# A minibinder against a Desulfitobacterium toxin-antitoxin protein

The starting design was a 67-residue minibinder that laid a strand and a helix against its target, the cytotoxic translational repressor of a toxin-antitoxin stability system from Desulfitobacterium. Every structure and binding outcome described here came from computation rather than experiment.

Target sequence: MNEFQKEGECVYLVLMTKTADRELNKLPSDIRHKIESSILGLKTWQGNIIKLSGTKNEYRLREGKYRVLFILENGTLYIAGIDDRKDVYRKRG

Starting design: QKKTATFRVYFIGPSKDPSRISRERAVQAAAVLARRGLPVSDADEFYRAVQAAPPKGNSAEVEVPVQ

Folding the sequences together gives this model.
């Protein structure tokens, strides 16, 4: 299902925090390009997408061992983080 | 108290030209940021920053004040 186009909305912006952008830029260029292509593929809802239970607008896109946490709302895509499944420990404030 | 936030913005609609983004679309994006705890201080400032950002490929870096 193409939620971006079937509901009459187009995704014009993908917002990525500085932290997510920095994490993406640390990756080897071939992996970075694959993740960026997968993010751009979200405009047609392509990819391994999982909706997070208990949330209204939160999803994960899997690309290899990486998971992209994103929010889709009113045609805007917000990339909240990019996780390597192996490296998930962070101190929480 | 002054805070700024920096975003990489990808342009994936019918046009990849940031000067063609509508104000309405930018304001909607600012509302999404607010729900994620990053309320920009001025949605029009965010709109102008996105519109004027020098593109690098399909994206641009934008820095704006947040609440």
């Amino acid at each position: 299902m193409n939620e971006f186009q079937k509901e009459g909305e187009c995704v014009y912006l993908v917002l990525m925090t500085k932290t997510a952008d920095r994490e993406l830029n640390k990756l080897p260029s071939d992996i970075r390009h694959k993740i960026e292509s997968s993010i751009l593929g979200l405009k047609t809802w392509q990819g391994n997408i999982i909706k997070l239970s208990g949330t209204k607008n939160e999803y994960r896109l899997r690309e290899g061992k990486y998971r992209v946490l994103f929010i889709l709302e009113n045609g805007t895509l917000y990339i909240a983080g990019i996780d390597d499944r192996k490296d998930v420990y962070r101190k929480r404030g | 108290q002054k805070k700024t936030a920096t975003f990489r913005v990808y342009f994936i609609g019918p046009s990849k030209d940031p000067s063609r983004i509508s104000r309405e679309r930018a304001v909607q994006a600012a509302a999404v940021l607010a729900r994620r705890g990053l309320p920009v201080s001025d949605a029009d400032e965010f709109y102008r920053a996105v519109q004027a950002a020098p593109p690098k490929g399909n994206s641009a870096e934008v820095e704006v004040p947040v609440q």

Binder residues Thr6, Arg8, Tyr10 and Ile12, in the first strand and the following loop, made backbone hydrogen bonds with target Lys18, Met16, Val14 and Tyr12, respectively. The binder's first helix covered target Leu15, Thr76 and Tyr78, while its Arg35 and Arg36 formed salt bridges with target Glu73 and Glu58. This design was the first reference, the running best on which each candidate was built and against which it was judged.

## 1. Lysine in place of Arg35

Arg35, on the binder's helix, formed a salt bridge with target Glu73. Its replacement by lysine seemed not to matter for predicted binding. Lys35 lay against the same glutamate and kept the bridge, suggesting that either positive side chain could serve. The reference was unchanged.

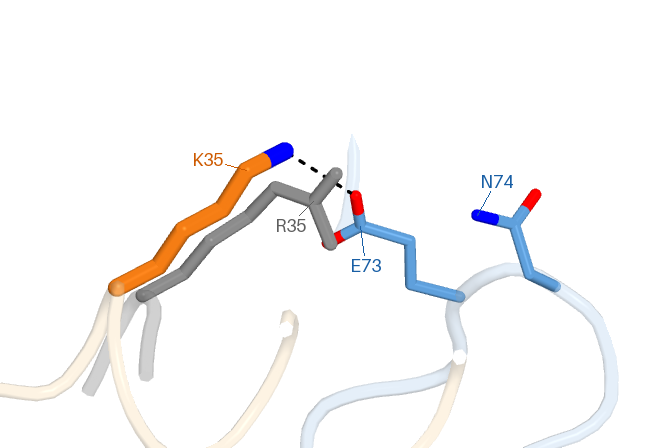
Lysine (orange) in place of binder Arg35 (gray), with target Glu73 and Asn74 in blue. In every panel, a dashed line is a polar contact in that particular model; the text counts only contacts that most of the models share.

## 2. Glutamate in place of Arg8, serine in place of Val9

On the binder's strand, Arg8 paired with target Asp21 and bonded to the backbone of Met16, while binder Val9 rested on target Leu13 and Leu15. When glutamate and serine were introduced, predicted binding declined sharply. The candidate could not be placed reliably and was dropped. Repulsion from target Asp21 and loss of nonpolar contact were both plausible causes.

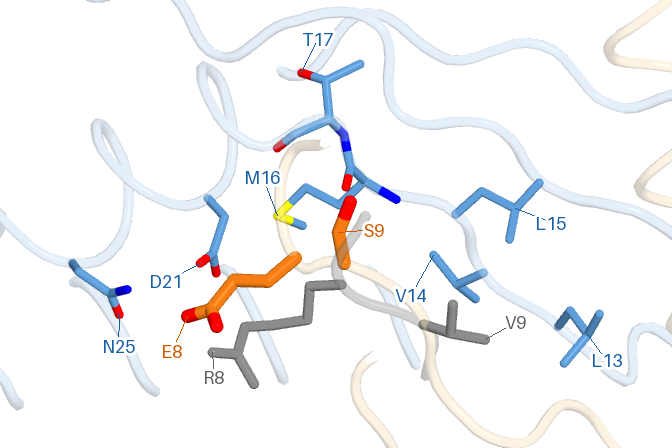
Glutamate and serine in place of binder Arg8 and Val9, overlaid on the reference near target Leu13, Leu15 and Asp21.

## 3. Valine in place of Phe7

Binder Phe7, in the first strand, only grazed target Met16 and Thr17. What valine produced was essentially unaltered predicted binding. Val7 brushed Met16; elsewhere, binder Val32 reached target Tyr78, and binder Glu61 approached the like-charged target Asp21. The ring apparently contributed little in this arrangement, but it stayed in the reference.

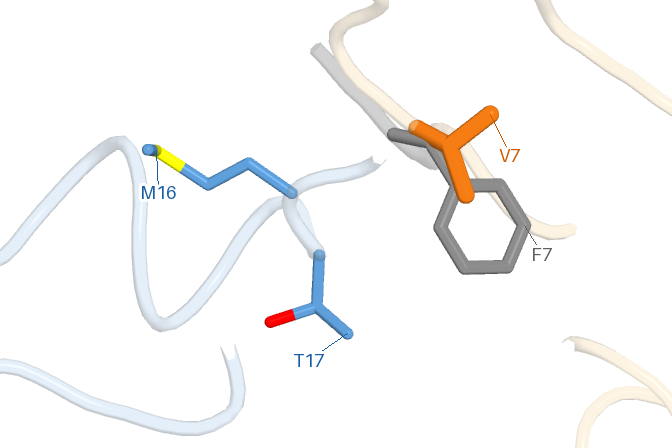
Valine in place of binder Phe7, beside target Met16 and Thr17.

## 4. Tyrosine in place of Phe11, asparagine in place of Gln28

The binder's loop residue Phe11 leaned on target Leu13, and its helical Gln28 on target Asn74. Of the reference and this candidate, neither was predicted to be the better binder, so the reference stood. Tyr11 only skimmed target Tyr12 and Leu13, Asn28 still met Asn74, and binder Tyr10 gained contact with target Leu40. Close packing at position 11 appeared dispensable.

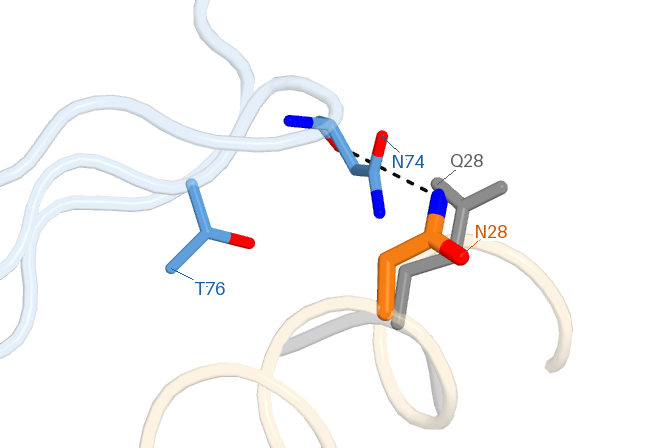
Asparagine in place of binder Gln28, near target Asn74 and Thr76.

## 5. Glutamine in place of Thr6, valine in place of Ile12

Binder Thr6 met target Lys18, while binder Ile12 sat among target Val11, Val14, Leu40 and Lys43. The two replacements seemed to make no difference to computed binding and were not kept. Gln6 preserved the backbone bond to Lys18, which needs no particular side chain. Val12 lost the backbone bond to target Tyr12 but stayed on much the same patch, and binder Tyr10 took over contact with Leu40, perhaps compensating.

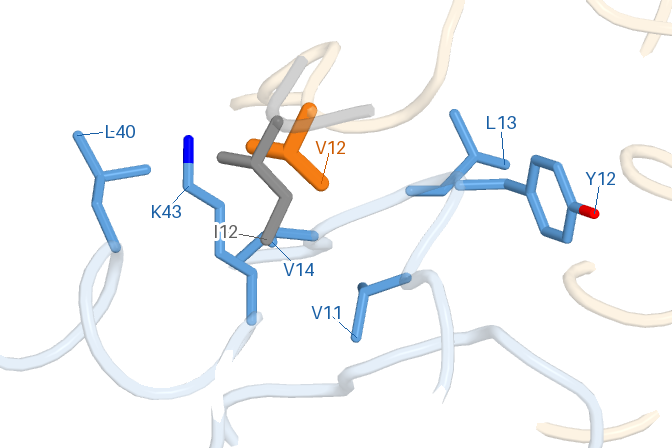
Valine in place of binder Ile12, among target Val11, Tyr12, Val14, Leu40 and Lys43.

## 6. Alanine in place of Leu33

Leu33 reached from the binder's helix to target Leu15 and Tyr78. When alanine was introduced, predicted binding held steady. Ala33 scarcely reached Leu15, and binder Arg36 lost its bridge to target Glu58. However, binder Ala29 and Val32 settled onto Leu15 and Tyr78, respectively, so neighbors probably made up for the missing bulk. The reference kept leucine.

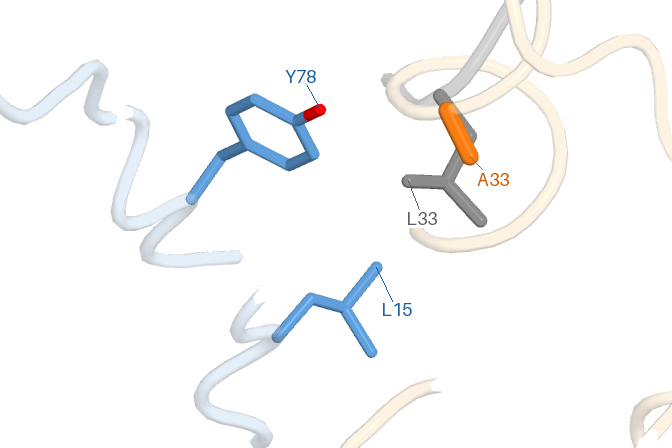
Alanine in place of binder Leu33, facing target Leu15 and Tyr78.

## 7. Valine in place of Ala26

Ala26, in the binder's helix, had no consistent contact with the target. What valine produced was tighter predicted binding, and this candidate became the reference.

Val26 itself only brushed target Leu13, but binder Phe7 now lay against target Leu15, Thr17 and Tyr78. The benefit was therefore probably indirect: added bulk may have adjusted how helix and strand sat together, bringing a peripheral ring into the interface.

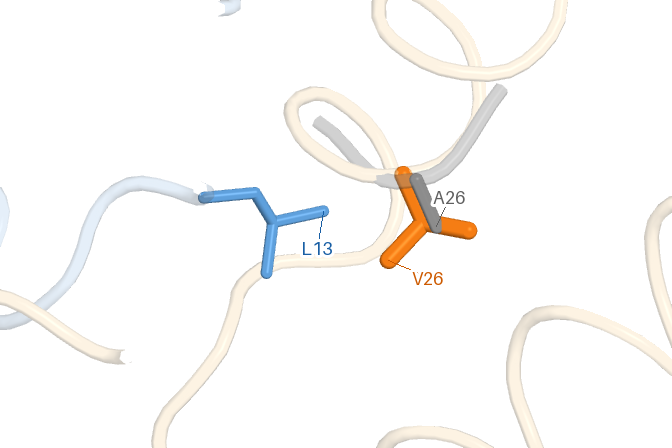
Valine in place of binder Ala26, near target Leu13.

## 8. Proline in place of Tyr10, tyrosine in place of Ser59

Binder Tyr10 touched target Val14 and Leu40 and hydrogen-bonded to target Glu36 and the Val14 backbone. Ser59, on the binder's second strand, made no regular target contact. Of the two designs, the reference was by far the better predicted binder and was retained.

No dependable arrangement emerged for the candidate. Proline lacks the amide hydrogen used in strand pairing, making it a likely cause, although Tyr59 may also have contributed.

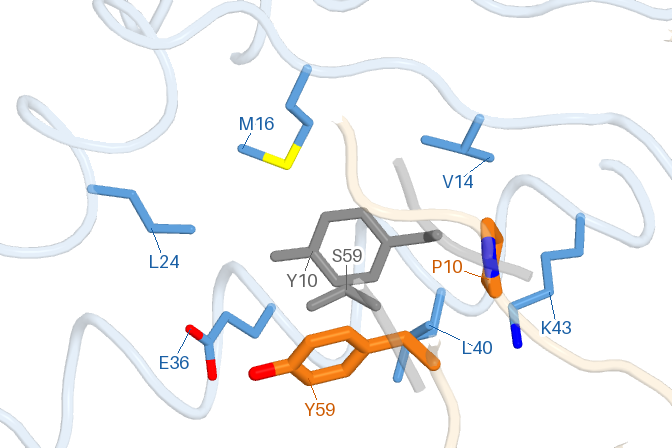
Proline and tyrosine in place of binder Tyr10 and Ser59, with target Val14, Met16, Glu36 and Leu40.

## 9. Leucine in place of Tyr10, phenylalanine in place of Ile12

Binder Tyr10 engaged target Val14, Glu36 and Leu40, and binder Ile12 now touched target Tyr12, Leu40 and Lys43. The paired replacements seemed to hurt predicted binding and were discarded.

The backbone bonds survived, and Phe12 added contact with Val14, but Leu10 reached neither Glu36 nor Leu40. Binder Phe7 also left target Thr17 and Tyr78, and binder Gln28 left target Asn74. These losses presumably outweighed a new bridge from binder Arg36 to target Glu73.

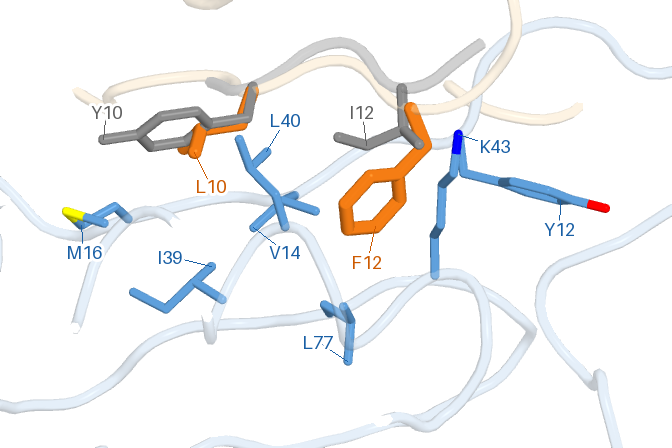
Leucine and phenylalanine in place of binder Tyr10 and Ile12, near target Tyr12, Val14, Leu40 and Lys43.

## 10. Arginine in place of Phe7, leucine in place of Ala29

Binder Phe7 nestled against target Leu15, Met16, Thr17 and Tyr78, while the binder's helical Ala29 skimmed target Leu13, Leu15 and Thr76. When both replacements were introduced, predicted binding declined steeply, and the reference stood. The candidate's placement was too uncertain to reveal contacts. Arginine may have buried a charge in nonpolar surroundings, or leucine may have crowded the helix against the target.

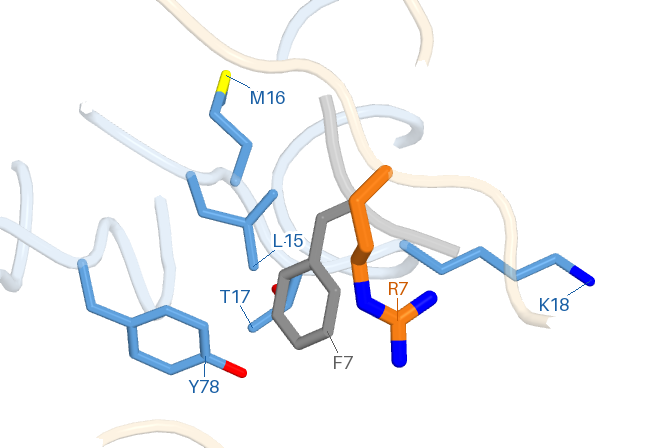
Arginine in place of binder Phe7, beside target Leu15, Thr17 and Tyr78.

## 11. Methionine in place of Arg8, lysine in place of Leu33

Binder Arg8 bridged to target Asp21, and binder Leu33 covered target Leu15 and Tyr78. What this pair produced was much weaker predicted binding, and neither replacement was kept. No trustworthy complex was obtained. Methionine could not supply the salt bridge, and lysine would bring charge to a hydrophobic patch; either might explain the loss.

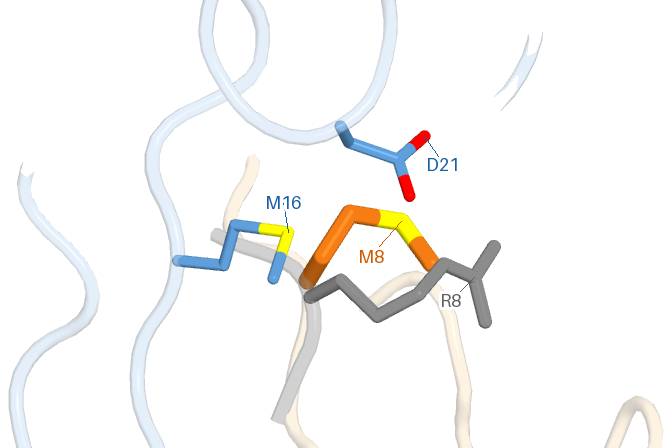
Methionine in place of binder Arg8, near target Met16 and Asp21.

## 12. Glutamine in place of both Ile12 and Arg25

Binder Ile12 bonded to the backbone of target Tyr12 and also touched Leu40 and Lys43. Arg25, on the binder's helix, lay over target Tyr12 and Leu13. Of the two designs, the better predicted binder was the candidate, which became the reference.

Gln12 only grazed Lys43, Gln25 kept contact with Tyr12, and binder Phe11 left Leu13. These sparser contacts did not explain the gain.

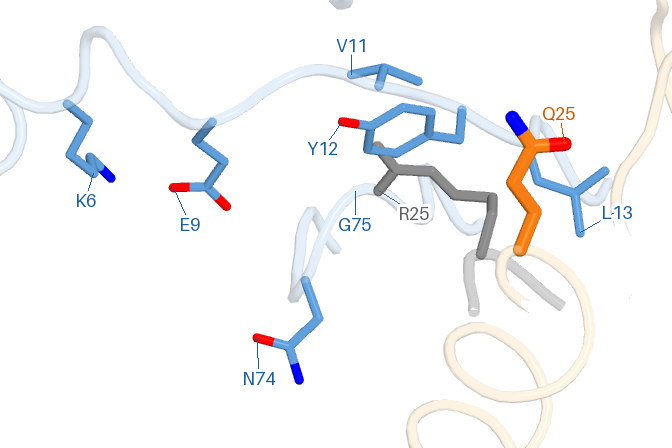
Glutamine in place of binder Arg25, near target Tyr12, Leu13 and Asn74.

## 13. Aspartate in place of Gln12, isoleucine in place of Leu33

Binder Gln12 made glancing contact with target Lys43, while binder Leu33 rested on target Leu15 and Tyr78. Together the replacements seemed to help predicted binding greatly, and both passed into the reference.

Asp12 formed a salt bridge with Lys43, and Ile33 held Leu15 while giving up Tyr78. The new charge pair offered the readiest explanation, although its share could not be separated from that of isoleucine.

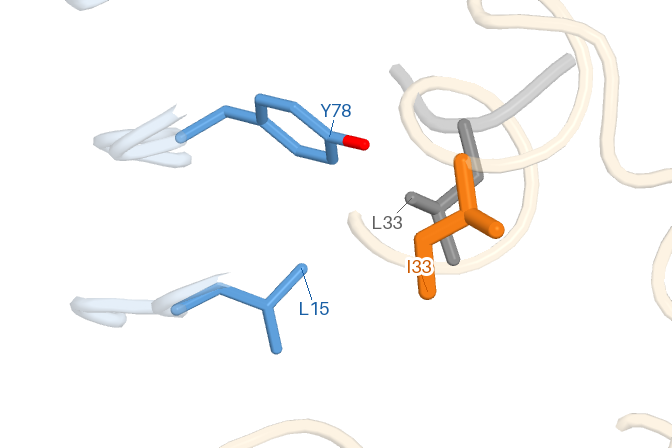
Isoleucine in place of binder Leu33, facing target Leu15 and Tyr78.

## 14. Arginine in place of Gln28, proline in place of Ile33

Along the binder's helix, Gln28 hydrogen-bonded to target Asn74 and Ile33 touched target Leu15. When arginine and proline were introduced, predicted binding fell markedly, so both were set aside.

Arg28 made a backbone hydrogen bond with Asn74, and Pro33 touched target Leu15 and Tyr78, but binder Phe7 lost target Thr17 and Tyr78. Proline may have distorted the helix and displaced the ring, though a cost from arginine was not excluded.

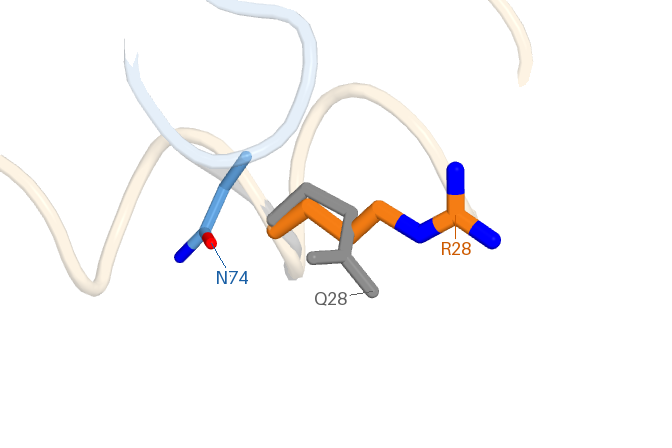
Arginine in place of binder Gln28, beside target Asn74.

## 15. Isoleucine in place of Phe7, asparagine in place of Ala29

Binder Phe7 sat against target Leu15, Thr17 and Tyr78, and binder Ala29 lightly met target Leu13 and Thr76. What these replacements produced was far weaker predicted binding, leaving the reference unchanged.

The candidate found no well-defined position. Valine had been tolerated at position 7 while the ring was peripheral, but losing an engaged ring may have cost more. Alternatively, position 29 may not have suited a larger, polar residue.

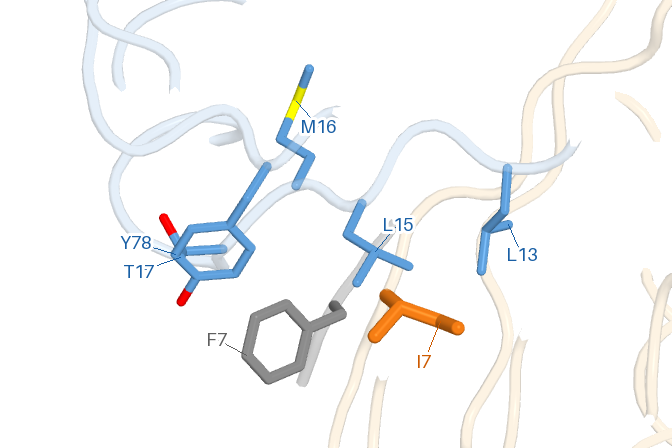
Isoleucine in place of binder Phe7, near target Leu15, Thr17 and Tyr78.

## 16. Lysine in place of Arg35, tyrosine in place of Ser59

Binder Arg35 paired with target Glu73, while binder Ser59 had no lasting target contact. Of the two designs, the reference was much the better predicted binder and was kept.

Lys35 preserved the bridge, and Tyr59 did not engage the target. Target Glu36 exchanged its hydrogen bond with binder Tyr10 for a salt bridge with binder Arg8. Because lysine alone had been neutral in the starting design, suspicion fell on Tyr59, although the contacts gave no clear mechanism.

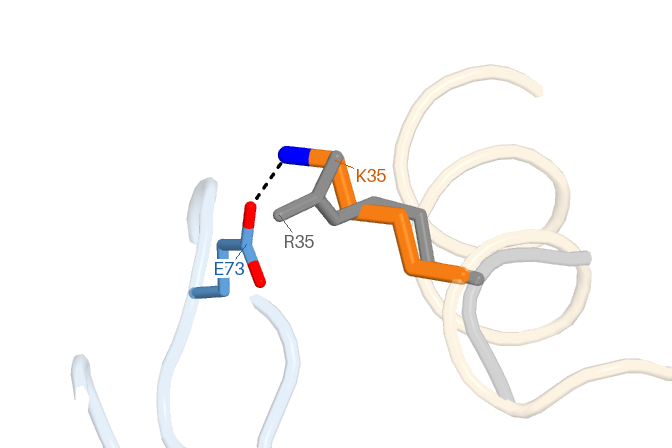
Lysine in place of binder Arg35, beside target Glu73.

## The resulting design

Candidate 13 was the best overall, with far better predicted binding than the start. It differed by Asp12, Gln25, Val26 and Ile33, and its interface was modelled with confidence.

Final design: QKKTATFRVYFDGPSKDPSRISREQVVQAAAVIARRGLPVSDADEFYRAVQAAPPKGNSAEVEVPVQ

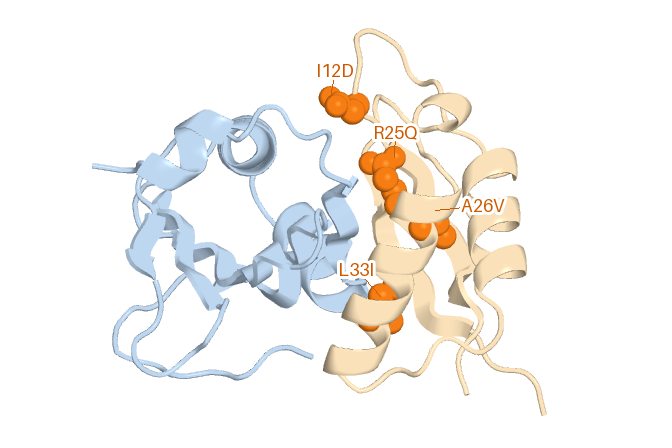
The final complex, with the target pale blue, the binder pale orange and side chains that differ from the start as orange spheres.

## What the target asks of a binder

The predictions favored a binder strand paired through positions 6, 8 and 10 with the backbone of target Lys18, Met16 and Val14. Its side chains matched their surroundings: Phe7 lay against target Leu15, Thr17 and Tyr78, Arg8 faced target Asp21, and Tyr10 offered a ring to target Val14 and Leu40 and a hydrogen bond to Glu36. In the following loop, the best design placed a negative charge at position 12, opposite target Lys43.

On the binder's helix, the favored pattern was valine at 26, a small residue at 29, nonpolar residues at 32 and 33 over target Tyr78 and Leu15, and positive charges at 35 and 36 toward target Glu73 and Glu58.

The predictions disfavored candidates with proline in the strand or helix, charge at 7 or 33, a larger residue at 29, tyrosine at 59, or loss of Arg8, Tyr10 or an engaged Phe7. All these warnings came from paired replacements and remain inferences; only valine at 26 was shown to improve predicted binding on its own.